# A helical minibinder against a Burkholderiales CTP pyrophosphohydrolase

A tryptophan on a short helix was the most distinctive residue of the site studied here, on a CTP pyrophosphohydrolase from Burkholderiales. Around it lay an exposed phenylalanine, an aspartate-bearing loop and an alanine-rich helix near the C terminus. The binder was an 89-residue miniprotein with three helices facing this surface. All structures and binding effects described here were computed, and none was measured.

Target sequence: MQQYVLGFAFEQASAQVALIIKARPAWQAGRLNGIGGKVEPGETALQAMVREFREEADVSTEVGEWDLYAVLRGDGFEVFTFRATLDSARFAQLRSCTDEAVVAIPVFSEQLAKHALSNVPWLIAAAQDPDCGRIVLTVDYAGGAKERARQALEATGAP

Starting binder: SRKLLLKFIQLYLAVMSTKDFMDESDDKEEIKEIFKRLEQKADDLEDEYKKVLASGDLSDLQVKQAKMKIKTFNYNYNEVKDEFYERYL

The predicted pose of the binder on its target:
């Protein structure tokens, strides 16, 4: 089981989110995602989220600032998905620390809709809902795209 | 509105999963069947949101957030809908 973290940090005074322009793996190249990476041996998912955010965006956060709100599961992997709100001073200090650039994107921009990985727009929408966080959302990718579409349609409830 | 949030998220997931299915397959009849259900659910959800927005139960901030979620959803849904029609109709 390979475990990953994925984080969406929002600016407290505006409708902006910190994202990364992926360089790797090749199928993600050029697309927007949250900031994250692999959970390393001996650390919790929260510790990995804090570490990855510092490594990629050069901003220190506390474990208590990150709120788990979604888990994405597939064959042999899990992605623990977190949200945080940063004060304006720290948000302004975000910088690109790797060849995967960090950008601040308005949450309802055409750029987000066109260039983000397919699950990112709904993960951002969920992160901003005050009712999300009492329920950890779980999405299972093991059945493939057809089964995900069918299961999601059934889960929207009866007419 | 917790129930409405879950419906919204599941429908959004259905839209993006349908796009992934269209990208992975050319099973026309299955894609058409799923898309017909998707359209019905999208219409139903929009009607539920209109009722909630008209109810007066939401704060000004909650109204703004709901309208922004609907706008983002519609943008992605319309792109998938346009691709479906271009391929199959």
């Amino acid at each position: 089981m390979q475990q990953y973290v994925l984080g969406f940090a929002f600016e407290q005074a505006s409708a902006q989110v910190a994202l990364i322009i992926k360089a790797r793996p090749a199928w993600q190249a050029g697309r927007l995602n949250g900031i994250g990476g692999k959970v390393e041996p001996g650390e919790t998912a929260l510790q990995a989220m804090v570490r990855e955010f510092r490594e990629e965006a050069d901003v220190s956060t506390e474990v208590g600032e990150w709120d788990l709100y979604a888990v994405l599961r597939g064959d042999g992997f899990e992605v623990f998905t977190f949200r945080a709100t940063l004060d304006s001073a720290r948000f302004a200090q975000l910088r690109s620390c790797t060849d995967e650039a960090v950008v601040a994107i308005p949450v309802f921009s055409e750029q987000l809709a066109k260039h983000a990985l397919s699950n990112v727009p709904w993960l951002i929408a969920a992160a901003q809902d005050p009712d999300c966080g009492r329920i950890v959302l779980t999405v299972d990718y093991a059945g493939g795209a057809k089964e995900r579409a069918r299961q999601a349609l059934e889960a929207t409830g009866a007419p | 509105s917790r129930k409405l949030l879950l419906k919204f998220i599941q429908l959004y997931l259905a839209v993006m999963s349908t796009k992934d299915f269209m990208d992975e397959s050319d099973d026309k009849e299955e894609i058409k069947e799923i898309f017909k259900r998707l359209e019905q659910k999208a219409d139903d959800l929009e009607d539920e949101y209109k009722k909630v927005l008209a109810s007066g139960d939401l704060s000004d901030l909650q109204v703004k957030q709901a309208k922004m979620k609907i706008k983002t959803f519609n943008y992605n849904y319309n792109e998938v809908k346009d691709e479906f029609y271009e391929r199959y109709l």

Residues above 100, including the tryptophan W122, belong to the target, and the others belong to the binder unless stated. Each variant was built on the current lead, initially the starting binder, and compared with it.

## Helix 1 and the margins of the interface

The helix 3 swap N76H left predicted affinity about the same and was not kept. Asparagine had only grazed the target's A113, whereas the larger histidine ring rested against it. Elsewhere, S17 gained a hydrogen bond to R148 and L5 lost contact with C132, with no evident net benefit.

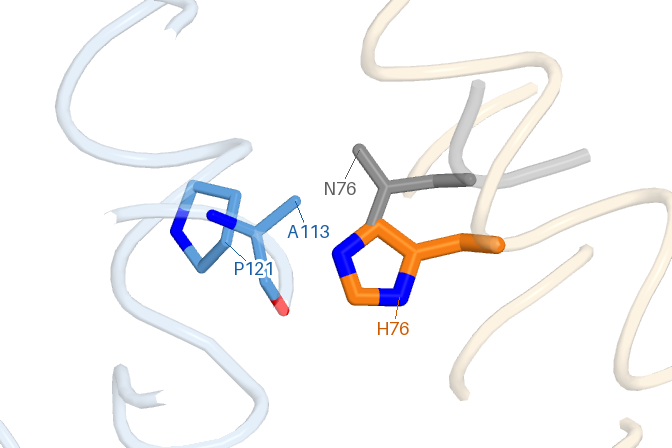
N76H near the target's A113 and P121, with the old side chain in gray, the new one in orange and target residues in blue. These views use one predicted model apiece and draw its polar contacts as dashes; some don't hold up in repeat predictions, and the text doesn't count them.

A variant combining I9F and F21Y in helix 1 with L38R in helix 2 was a far poorer predicted binder. I9 had lain against W122 and L137, but phenylalanine kept only L137. Y21 lost its predecessor's hold on A145 and K146, R38 no longer engaged L153, and the binder shifted on the target. Added bulk or polarity at these hydrophobic positions probably disturbed the fit, although no single swap could be blamed.

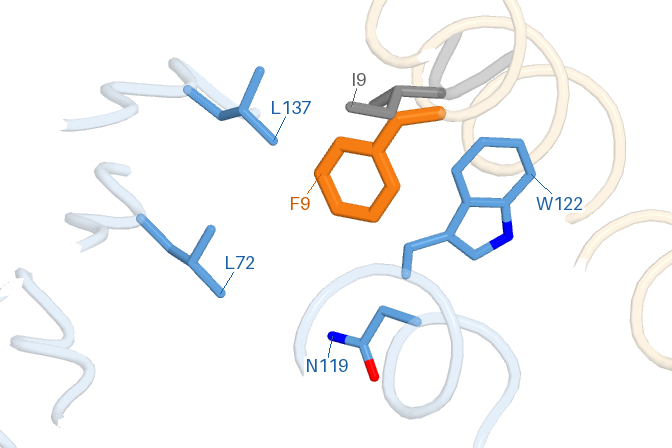
I9F with the target's L72, N119, W122 and L137, the old binder overlaid on the new pose.

Predicted affinity fell with L11K in helix 1. Leucine had leaned against the target's T156, while lysine found no lasting partner, and contacts made by I34 and Y75 also lapsed. A flexible, charged side chain was presumably a poor substitute for a nonpolar surface beside the threonine.

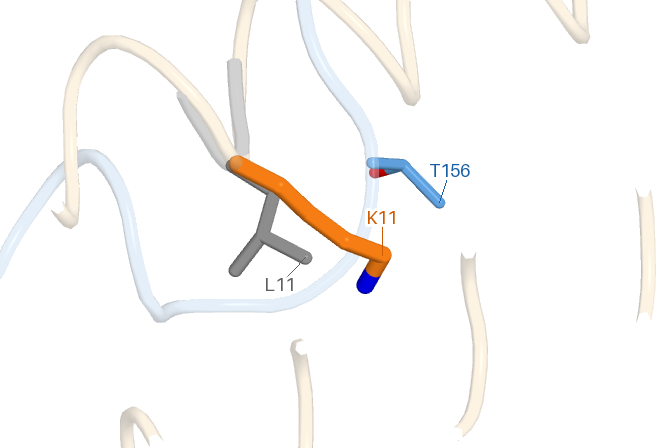
L11K beside the target's T156.

R2K, at the start of helix 1, was predicted to be tolerated without improving on the current lead. Lysine preserved arginine's contact with I135 and added a backbone hydrogen bond with D131. Both side chains are long and positively charged, which may explain why either served.

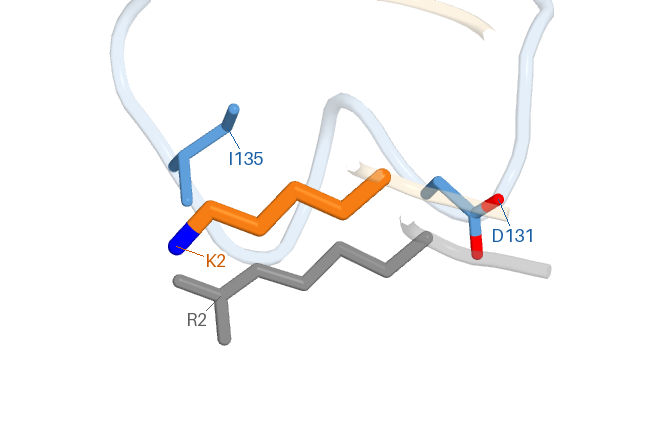
R2K with the target's D131 and I135.

The calculation was similarly indifferent to L11I, so leucine stayed. Isoleucine, unlike lysine, maintained the contact with T156. Together, these variants suggested that hydrophobic character mattered more at position 11 than the exact branching of the side chain.

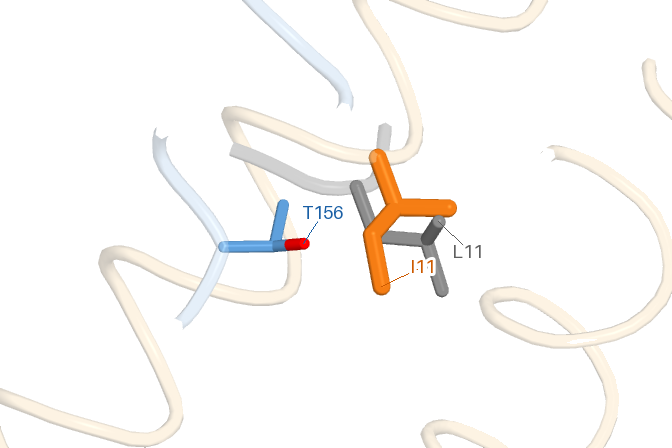
L11I next to the target's T156.

E24F, toward the far end of helix 1, made the design much less likely to bind, by the model. The glutamate had merely brushed A145, yet with phenylalanine the complex could not be modelled with confidence. So marginal an original contact did not explain the size of the loss.

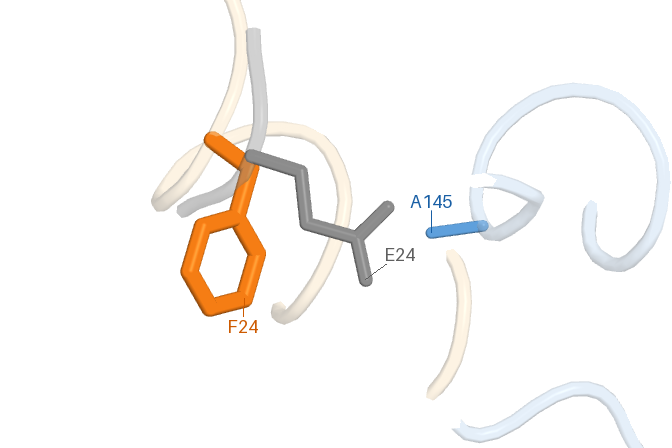
E24F near the target's A145.

## Helix 1 from the C-terminal helix to the aspartate loop

S17A gave a better predicted binder and became the current lead. Alanine occupied the same place as serine, against R148 and A149 of the target's C-terminal helix. Removing a partly buried hydroxyl may have suited this close approach, and alanine is also the stronger helix former. Farther away, R2 and Y12 gained hydrogen bonds to the backbone of R134 and S118, respectively, while the contacts with I135, L137 and V139 were rearranged.

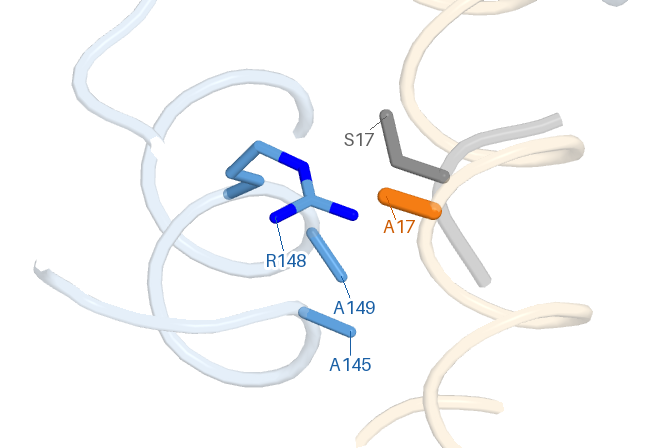
S17A with the target's A145, R148 and A149.

Predicted affinity rose with Q10H, which was carried forward alongside A17. In the current lead, glutamine had reached A155, whereas histidine lay across both A155 and T156. Its flat, less flexible side chain plausibly covered these small target residues better while remaining polar enough for a partly exposed position.

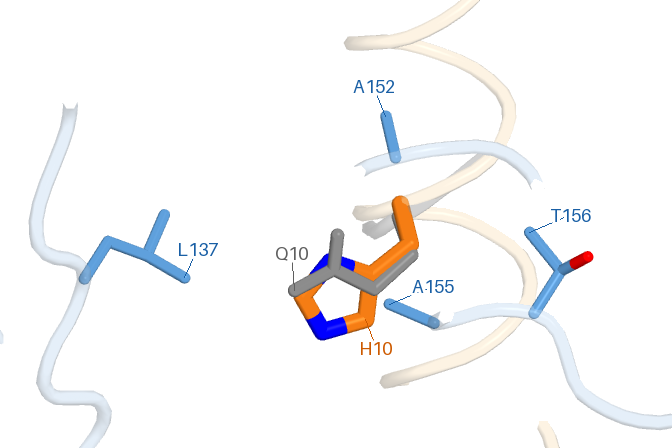
Q10H among the target's L137, A152, A155 and T156.

Shortening a side chain with L5A had little effect on predicted affinity, and leucine was retained. It had rested on D129 and C132 in the target's loop, which alanine scarcely reached. R2 gave up its hydrogen bonds to that loop but regained I135, and I9 met A125. Either these adjustments compensated or the leucine contacts had contributed little.

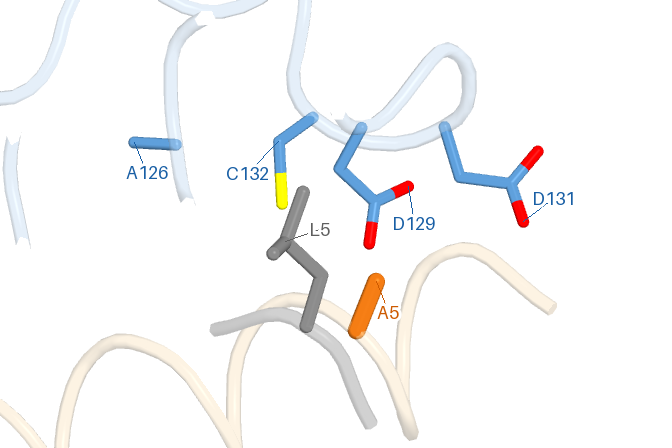
L5A facing the target's A126, D129, D131 and C132.

## The contact faces of helices 3 and 2

M68F in helix 3 was neither favored nor disfavored by the calculation, and the current lead stood. Methionine had touched the target's F108, and phenylalanine extended this contact to V107 and L112. An aromatic ring was chemically reasonable on that hydrophobic patch, but wider coverage alone brought no predicted gain.

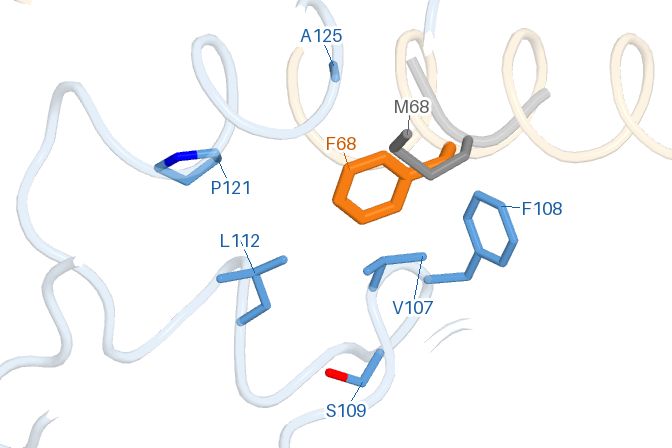
M68F with nearby target residues, including V107, F108 and L112.

The neighboring swap K69L was predicted to be tolerated, though it was not adopted. Lysine had lain along A125 and formed a salt bridge with D129. Leucine gave up the bridge and settled against W122 and A125, while M68 and K71 reached A113 and the binder's S1 and L5 lost contacts with the aspartate loop. In this background, new nonpolar contacts appeared to offset the lost charge pairing.

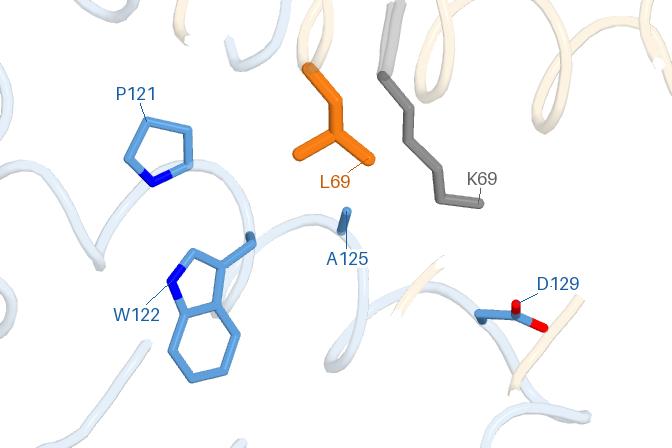
K69L with the target's P121, W122, A125 and D129.

A66Y, also in helix 3, left predicted affinity essentially unchanged and was set aside. Neither alanine nor tyrosine engaged the target consistently, so the added ring apparently had nothing to act on.

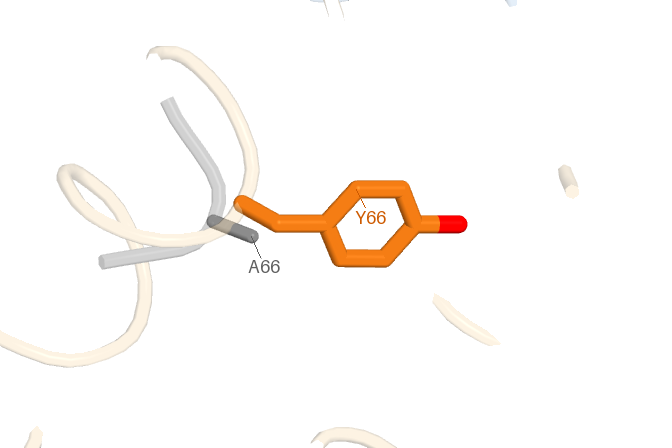
A66Y, with no target residue close enough to be drawn.

Combining Q40E and K41H in helix 2 with K69L produced a comparable predicted binder, which did not replace the current lead. Position 40 stayed clear of the target. K41 had hydrogen-bonded to T156 and the backbone of G157; histidine lost those bonds but lay against L153 and T156. L69 again traded the salt bridge for nonpolar contacts, here with P121, W122 and A125. The lysines' polar interactions thus seemed replaceable when other contacts took their place.

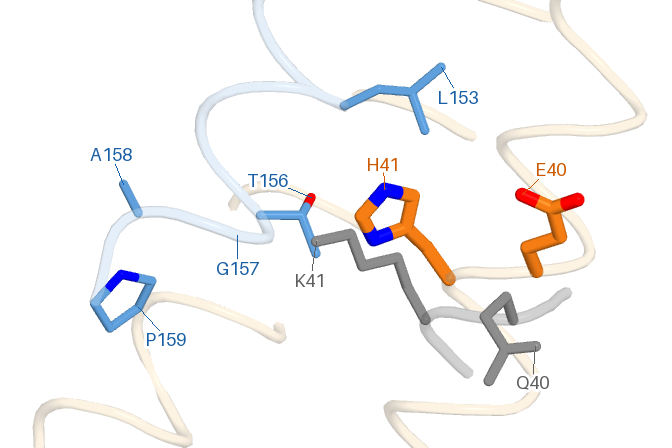
K41H and Q40E near the target's L153, T156 and G157.

The calculation strongly disfavored a variant carrying L38Y and K41E in helix 2 and K64R in helix 3. Tyrosine kept leucine's contact with L153, but R64 lost the hold that lysine had on F108. Unlike histidine, glutamate at position 41 hardly reached T156, so nothing replaced the lost hydrogen bonds. A negative charge near the C-terminal end of a target helix may also have been unfavorable, but the three effects could not be separated.

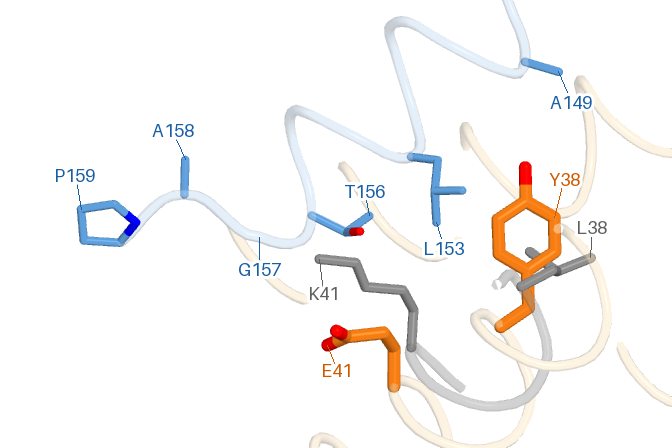
K41E and L38Y beside target residues including A149, L153, T156 and G157.

## The helix crossing and the F108 surface

A14Q, in the middle of helix 1, was predicted to be severely damaging. Alanine had sat against A152 and L153, where binder and target helices approached closely. Glutamine touched the same residues, but L11 lost T156 and R2 lost its hydrogen bonds to the backbone of C132 and R134. The longer polar side chain probably crowded a space suited to a methyl group.

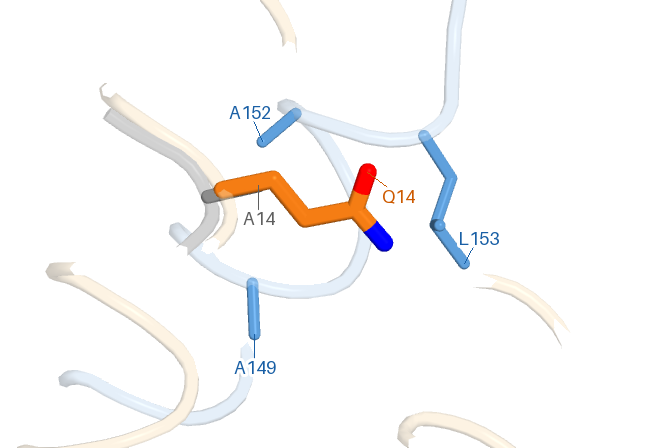
A14Q against the target's A149, A152 and L153.

Three helix 3 swaps together, L61H, Q65N and M68F, were predicted to be advantageous and became part of the current lead. L61 had made no lasting contact, whereas histidine lay against F108 and hydrogen-bonded to Q128. N65 kept glutamine's bond to the Q128 backbone, added one to the A125 backbone and touched F108. F68 spread beyond F108 to L112, A113, P121 and A125. Q62 and T72 also joined the interface, although F8, Y12 and L13 each lost contact with that region of the target. Because M68F alone had been neutral, the gain presumably required one or both polar swaps, perhaps acting with the new ring.

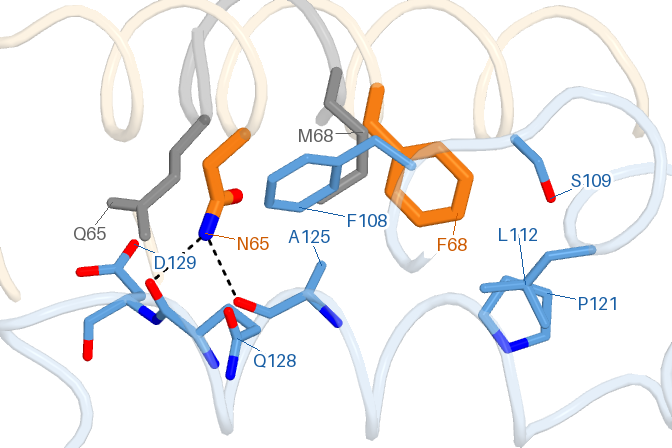
M68F and Q65N with target residues including F108, L112, P121, A125 and Q128.

On this new background, K69L lowered predicted affinity, and lysine was kept. As before, leucine exchanged the D129 salt bridge for contact with W122, and S1 and L5 lost contacts with the aspartate loop. These similar changes did not readily explain the different outcome. Possibly, with F68 already covering P121 and A125, extra nonpolar surface could no longer repay the lost salt bridge.

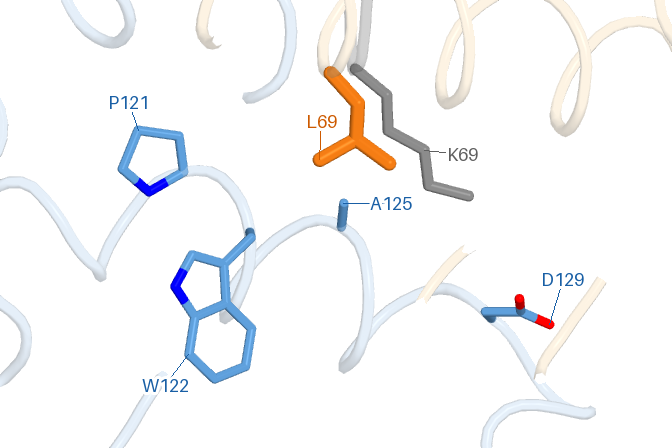
K69L beside the target's P121, W122, A125 and D129.

## The assembled interface

The best design carried Q10H, S17A, L61H, Q65N and M68F. It was a far better predicted binder than the starting design, and its interface was modelled with confidence.

Final binder: SRKLLLKFIHLYLAVMATKDFMDESDDKEEIKEIFKRLEQKADDLEDEYKKVLASGDLSDHQVKNAKFKIKTFNYNYNEVKDEFYERYL

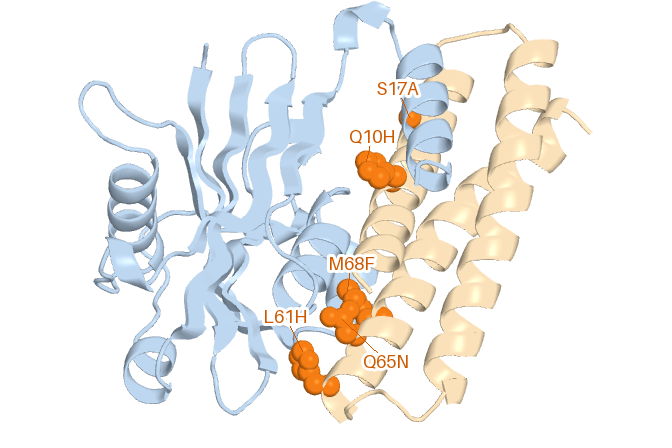
The whole final complex, with the target in pale blue, the binder in pale orange and side chains that differ from the start as orange spheres.

Along the target's C-terminal helix, the predictions favored alanine at binder positions 14 and 17, histidine at 10 and an aliphatic residue at 11. F21 and L38 flanked this core, K41 bonded to T156, and D20 and E30 formed salt bridges with R148 and R150, although those two acids were never varied. W122 was covered by the binder's F8, I9 and Y12. Around F108, the preferred arrangement combined a phenylalanine at 68 with hydrogen-bonding histidine and asparagine at 61 and 65, and in that setting lysine was favored at 69, opposite D129.

The predictions argued against a long polar side chain at 14, lysine at 11 and phenylalanine at 24. They also disfavored the combinations I9F/F21Y/L38R and L38Y/K41E/K64R, without singling out a culprit in either. The swaps tried at 2, 5, 66 and 76 were predicted to make little difference.